Engineer: An arginine on one of the target's helices sits among prolines and aromatic side chains at this site. The target is an Fe(2+)-trafficking protein from a Chloroflexota bacterium: MHWSRCGGGRDRGRAHAGGTITGTLEIVCRRCGQRKQAFASAPLPGKWGAIVREQTCPDCWREWVDEQTRVINHEHLQPSQPAHRAVLYERMAAFLKLER

The starting binder is a nanobody, numbered sequentially along its chain: DVQLVESGGGSVQAGGSLRLSCAASGKTLSAAVVGWFRQAPGKEREGVAAGHLLFGFIYYADSVKGRFTVSLDNAENTVYLQMNSLKPEDTALYYCAASDDDVDRLLDPSEYDYWGQGTQVTVSS

The predicted pose of the binder on its target:
Amino acid sequence: MHWSRCGGGRDRGRAHAGGTITGTLEIVCRRCGQRKQAFASAPLPGKWGAIVREQTCPDCWREWVDEQTRVINHEHLQPSQPAHRAVLYERMAAFLKLER
Amino acid sequence: DVQLVESGGGSVQAGGSLRLSCAASGKTLSAAVVGWFRQAPGKEREGVAAGHLLFGFIYYADSVKGRFTVSLDNAENTVYLQMNSLKPEDTALYYCAASDDDVDRLLDPSEYDYWGQGTQVTVSS
Repeated sequence: MHWSRCGGGRDRGRAHAGGTITGTLEIVCRRCGQRKQAFASAPLPGKWGAIVREQTCPDCWREWVDEQTRVINHEHLQPSQPAHRAVLYERMAAFLKLER
Repeated sequence: DVQLVESGGGSVQAGGSLRLSCAASGKTLSAAVVGWFRQAPGKEREGVAAGHLLFGFIYYADSVKGRFTVSLDNAENTVYLQMNSLKPEDTALYYCAASDDDVDRLLDPSEYDYWGQGTQVTVSS
């Protein structure tokens, strides 16, 4: 294997300690700190989707989906507006401890 | 590859209801921007309802607001358009569409990457 080399290297969906049975990569989730199986495909579109796929486990993503509702209600956001979606993405990044 | 298949069209009297379905393969609709569009003969394709389904918020065209509702069955990877209080001007070929990226103008057909073949809705007076 090689991989990028990787073990090292920040792998793009390749093997790592613990291996993958289904061809899915494991990651260390930035929010919970645990080694978890990564999403097989991004859970939202665009570049934020790529970031979340690499850094967030499905359980923590589910917690963000619940928190998103609270954020929308408390900050009176209208997700149809691009500027308000940008606020949601920043809240998402903070909640999931994402690094860009 | 991504496929979108619409169904549920048909003929109905004015004031009636129909429910359209859009079943997807190759793309998870809850992770996409999804829209319903329609095209009447001789007219430009226009947005009916669209949104980022994860947010649970759908933006509706003024002409359908309060009469049409979008919902998602995530387990079946299928989005629905419930159409109530139908009017003759709702007669059109209805399309489901999805985008790989976030979308600034939700009802603009040029922002969508994947399209179904359409299902015909005919509303008679």

How do they meet?

Analyst: The structures and every gain, loss or tie discussed here are computed estimates, not measurements. That arginine is the target's R85. In the binder's CDR3, D102 forms a salt bridge with it and hydrogen-bonds to Y89, V103 bonds to R85 through its backbone, D104 rests on P82, and L106 on S80. In CDR2, L54 meets W61 and Q68, F55 lies against Q68, L88 and Y89, F57 covers P79 and S80, and Y59 touches S80. In CDR1, A31 rests on P43.

Engineer: What does Y59→F do in CDR2?

Analyst: It scores level with the starting design, which remains the baseline. Either ring lies against the target's S80, so the hydroxyl appears to add little.

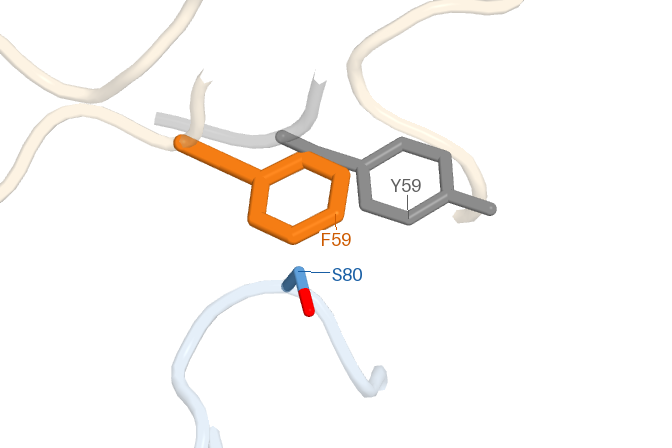
Y59→F beside S80, with the old side chain gray, the new one orange and target residues blue. The close-ups each come from a single predicted structure, whose polar contacts are dashed; only those that persist from model to model count as bonds in the text.

Engineer: And F57→Y/D102→Y, across CDR2 and CDR3?

Analyst: The calculation disfavors the pair, so it is dropped. The variant has no reliable placement on the target. Tyrosine cannot reproduce D102's salt bridge to R85, a possible cost, but the ring facing P79 and S80 changes too, and the effects cannot be separated.

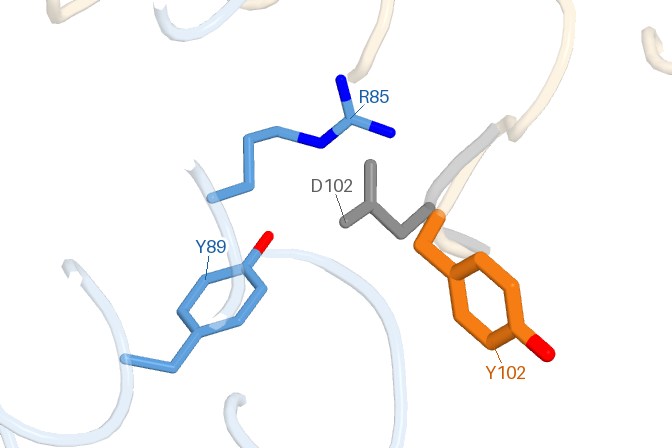
D102→Y near the target's R85 and Y89, with the variant laid onto the earlier pose.

Engineer: What about V33→S in CDR1?

Analyst: Predicted affinity is much higher, and this becomes the baseline. Both side chains only graze the target's P45, but the binder shifts. Its T28 now meets S41, and its S30 hydrogen-bonds to the backbones of A42 and L44, while A31 leaves P43. The smaller, polar serine may act indirectly, by letting the loop settle differently.

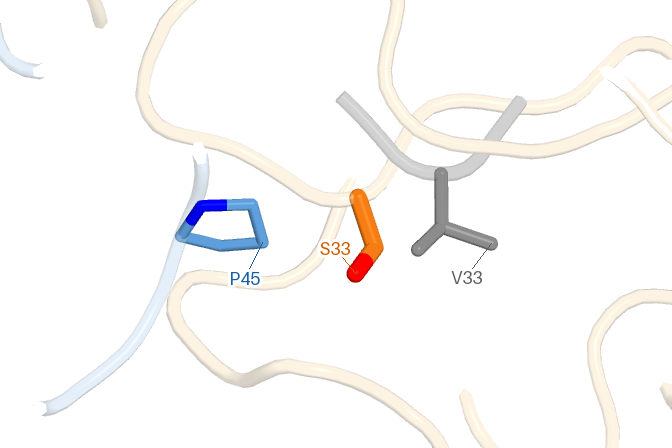
V33→S beside the target's P45.

Engineer: How does S30→R/F57→H fare?

Analyst: It scores far below the baseline and is discarded. No dependable pose emerges. A long arginine might disrupt S30's close approach to the target's A42 and L44, though the mutation also accompanies the loss of F57, which lies against P79 and R85 in the baseline.

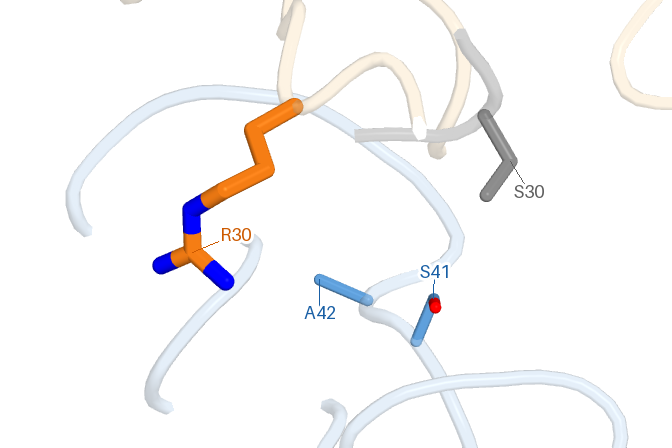
S30→R near the target's S41 and A42, with the variant laid onto the earlier pose.

Engineer: And L54→I/F57→H, both in CDR2?

Analyst: This pair is computed to be favorable, and both mutations are kept. The pose moves again. Where L54 touched the target's P43, I54 sits against W61 and bonds to Q68 through its backbone. H57 keeps the ring contact with P79, and its polar side chain suits S80, with which it gains a hydrogen bond.

Elsewhere, the binder's A31 returns to P43, H52 meets R85 and F55 reaches P79, while the recent T28 and S30 contacts vanish. Neither mutation can take sole credit.

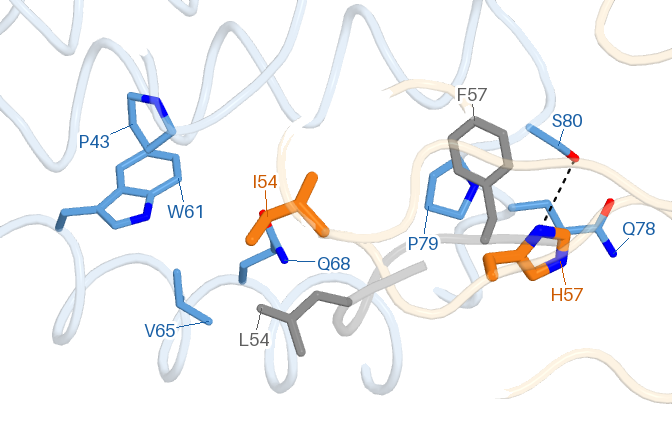
L54→I/F57→H among the target's P43, W61, Q68, P79 and S80, with the old binder laid onto the new pose.

Engineer: What happens with D104→S in CDR3?

Analyst: Predicted affinity is much lower, so aspartate stays. In this baseline D104 rests on the target's P82 and forms a salt bridge with R85. The short, uncharged serine hardly reaches either, which plausibly contributes to the drop.

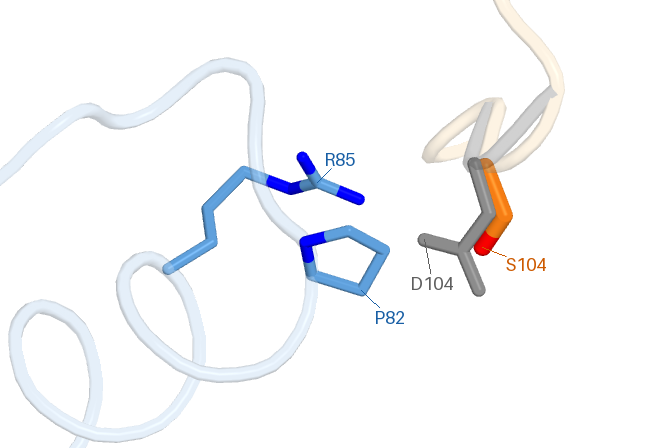
D104→S beside the target's P82 and R85, with the old binder laid onto the new pose.

Engineer: Further along that loop, L106→Y?

Analyst: It is strongly disfavored by the calculation, and leucine is retained. L106 fits against the target's S80, whereas the tyrosine variant cannot be placed with confidence. A longer, rigid ring may be too much for that space.

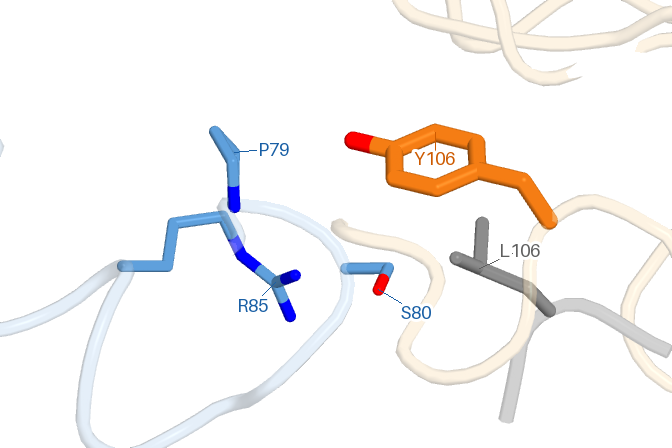
L106→Y near the target's P79, S80 and R85.

Engineer: Back in CDR2, what about Y59→D?

Analyst: That scores below the baseline and is set aside. Aspartate still touches the target's S80, so no contact disappears outright. Since phenylalanine was tolerated, the likely preference is for a broad, uncharged ring over a small charged group.

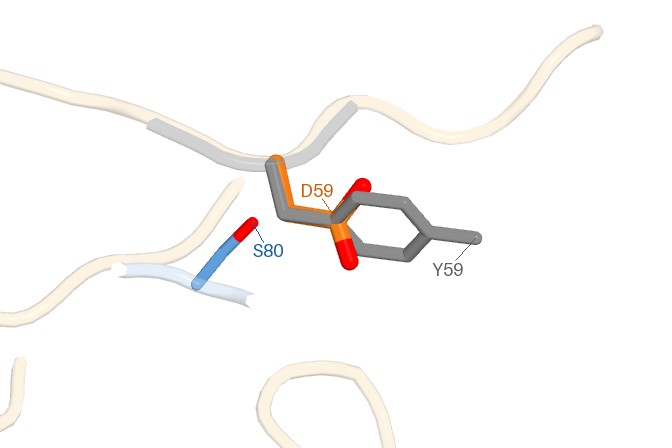
Y59→D beside the target's S80.

Engineer: What does H52→F/H57→F do to that loop?

Analyst: The calculation finds it highly unfavorable, and neither mutation is kept. F52 adds the target's P45 to its contact with R85. F57 lies on P79 and S80 but cannot make histidine's hydrogen bond to S80. That loss or crowding at 52 could be responsible.

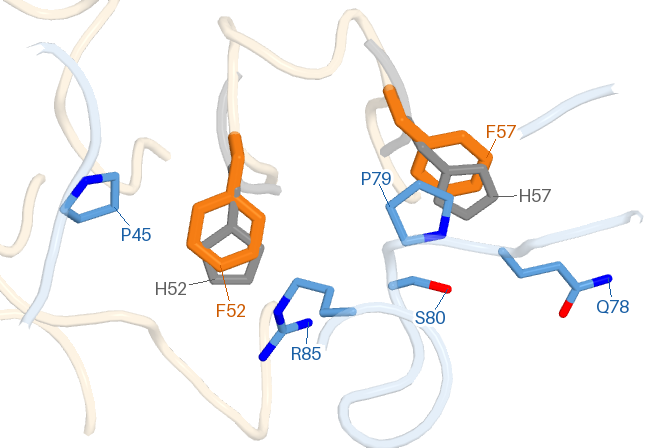
H52→F/H57→F among the target's P45, P79, S80 and R85.

Engineer: And D104→I in CDR3?

Analyst: It scores far below the baseline, which stands. Isoleucine gives up the salt bridge to the target's R85 and only brushes that residue and P82. Its hydrophobic bulk apparently buys no replacement packing.

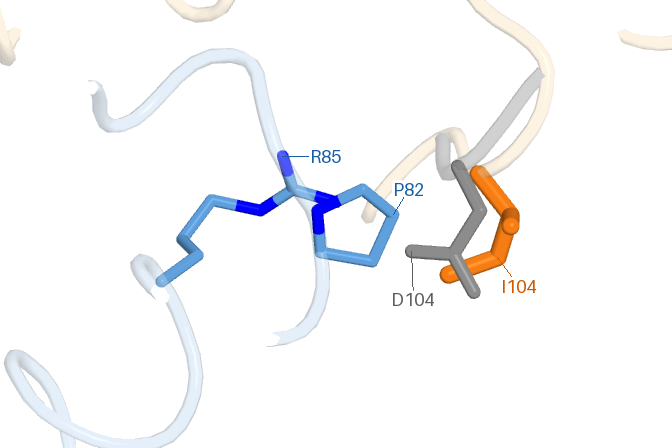
D104→I beside the target's P82 and R85, with the old binder laid onto the new pose.

Engineer: How about H52→I alone, in CDR2?

Analyst: Predicted affinity is higher, and I52 joins the baseline. Histidine lay against the target's R85, and isoleucine touches both R85 and P45. An aliphatic side chain plausibly suits the proline ring and the arginine's hydrocarbon stem. F52 reached the same residues in a disfavored pair, so reaching them is no guarantee.

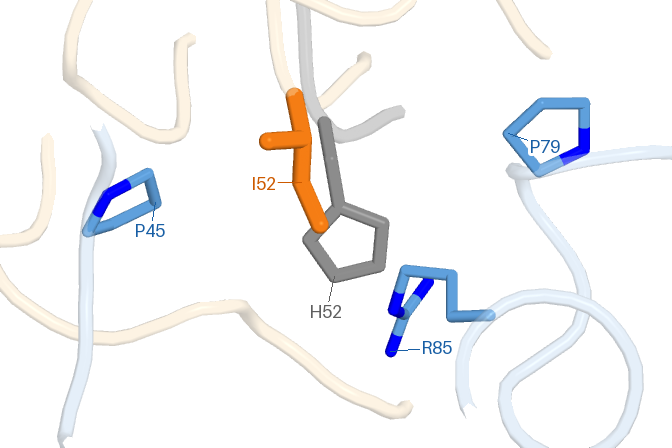
H52→I among the target's P45, P79 and R85.

Engineer: In CDR1, what comes of A32→F?

Analyst: It is disfavored by the calculation, so alanine remains. The ring, like the methyl group, scarcely touches the target's P45. The binder's D102 gains packing against R85, but A31 loses P43, suggesting that the bulk disturbs CDR1 without finding a surface of its own.

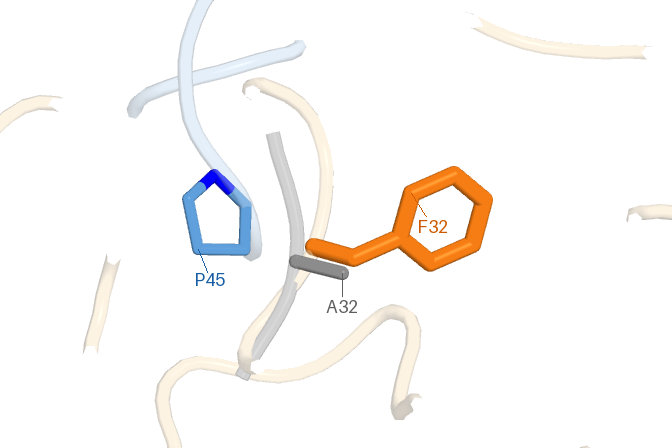
A32→F beside the target's P45.

Engineer: And next door, A31→R?

Analyst: Predicted affinity is lower, and the baseline is unchanged. Arginine keeps alanine's contact with the target's P43 and adds a hydrogen bond to S41, so the contacts don't explain the result. Confining a long, charged side chain may cost more than the bond returns.

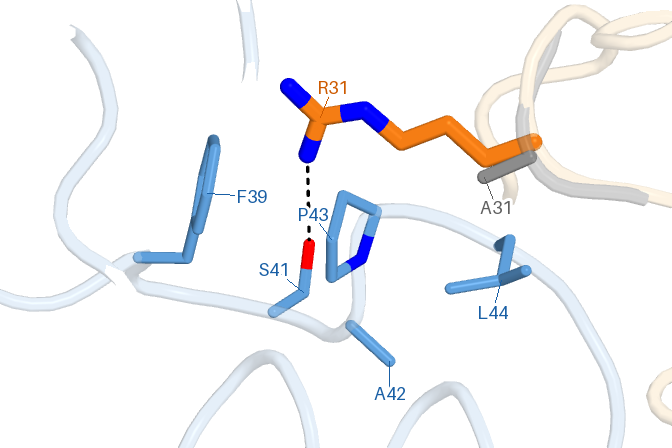
A31→R near the target's S41, A42 and P43.

Engineer: What about S30→E/Y59→F, spanning CDR1 and CDR2?

Analyst: The pair is favored by the calculation and carried forward. S30 only skimmed the target's P43, E30 has no stable partner, and F59 rests on S80 as tyrosine did. The pose shifts, but these contacts offer no clear explanation. Y59→F alone was neutral on a different baseline, which hints at a role for E30 without isolating it.

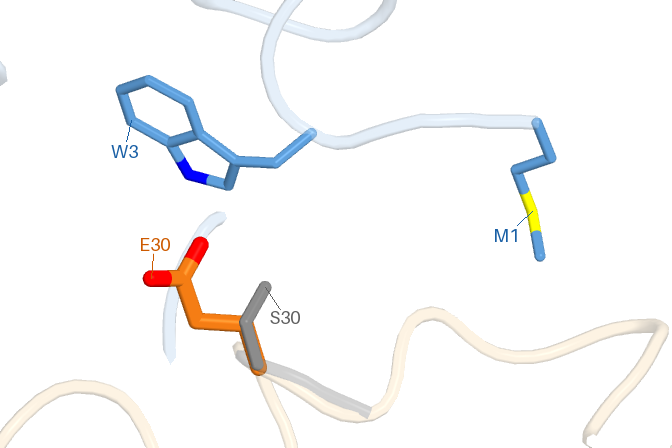
S30→E shown with the target's M1 and W3.

Engineer: And D104→G in CDR3?

Analyst: It scores about even with the baseline, so D104 is retained. Glycine loses the salt bridge and makes only marginal contact with the target's S80, P82 and R85, while the binder's D102 gains packing on R85. The salt bridge alone therefore cannot account for the serine and isoleucine results. Glycine's flexibility may let the loop compensate, though the baseline has also changed since those variants.

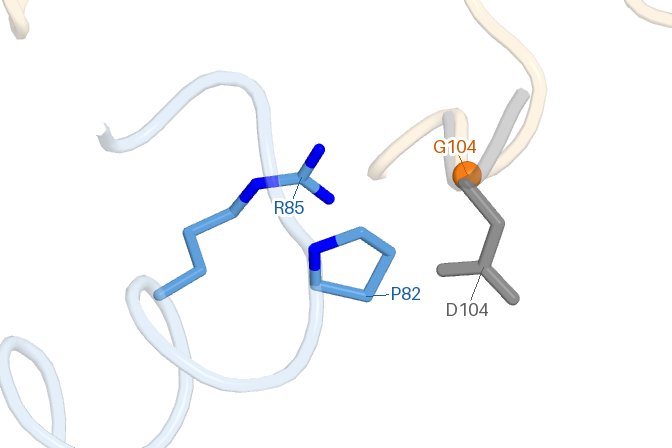
D104→G beside the target's P82 and R85.

Engineer: What does F55→P do in CDR2?

Analyst: It is computed to be very unfavorable and is not adopted. F55 fills a largely hydrophobic patch formed by the target's Q68, P79, R85, L88 and Y89, and with proline no trustworthy pose is found. Proline removes the aromatic ring and constrains the backbone, and either could matter.

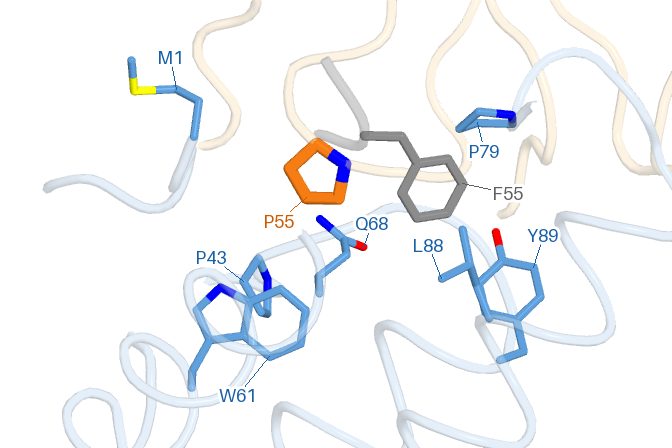
F55→P among the target's Q68, P79, L88 and Y89.

Engineer: Which design comes out best overall?

Analyst: The one carrying S30→E/V33→S/H52→I/L54→I/F57→H/Y59→F. It scores far above the start, and its interface is predicted with confidence. Its sequence is: DVQLVESGGGSVQAGGSLRLSCAASGKTLEAASVGWFRQAPGKEREGVAAGILIFGHIFYADSVKGRFTVSLDNAENTVYLQMNSLKPEDTALYYCAASDDDVDRLLDPSEYDYWGQGTQVTVSS

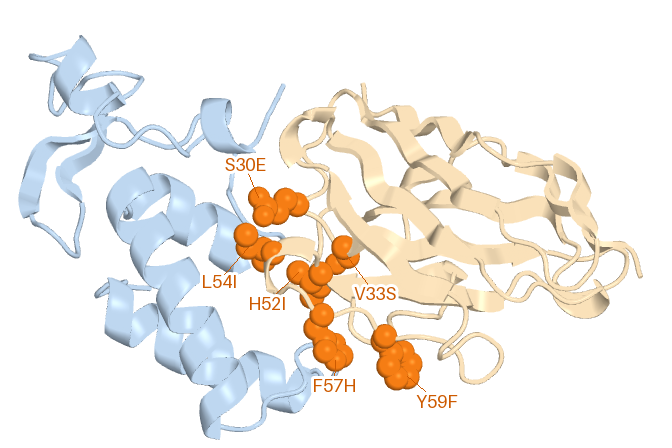
The final complex, with the target pale blue, the binder pale orange and side chains that differ from the start as orange spheres.

Engineer: So what does this target want from a binder?

Analyst: The predictions favor a mostly nonpolar CDR2 face, with F55 in the patch beside the target's L88 and Y89, I54 against W61, and I52 between P45 and R85. Histidine at 57 covers P79, although its hydrogen bond to S80 is absent from the final model. An aromatic ring at 59 and leucine at 106 suit S80.

CDR3 supplies polar contacts. D104 pairs with the target's R85, D102 hydrogen-bonds to Y89, and the backbones of V103 and D100 bond to R85 and G46 respectively. In CDR1, the predictions favor small residues at 31 through 33, beside the target's P43 and P45.

They argue against arginine at 31, phenylalanine at 32, proline at 55, aspartate at 59, tyrosine at 106, and serine or isoleucine at 104, where glycine is tolerated. An added contact is worth judging by how the whole binder is predicted to sit.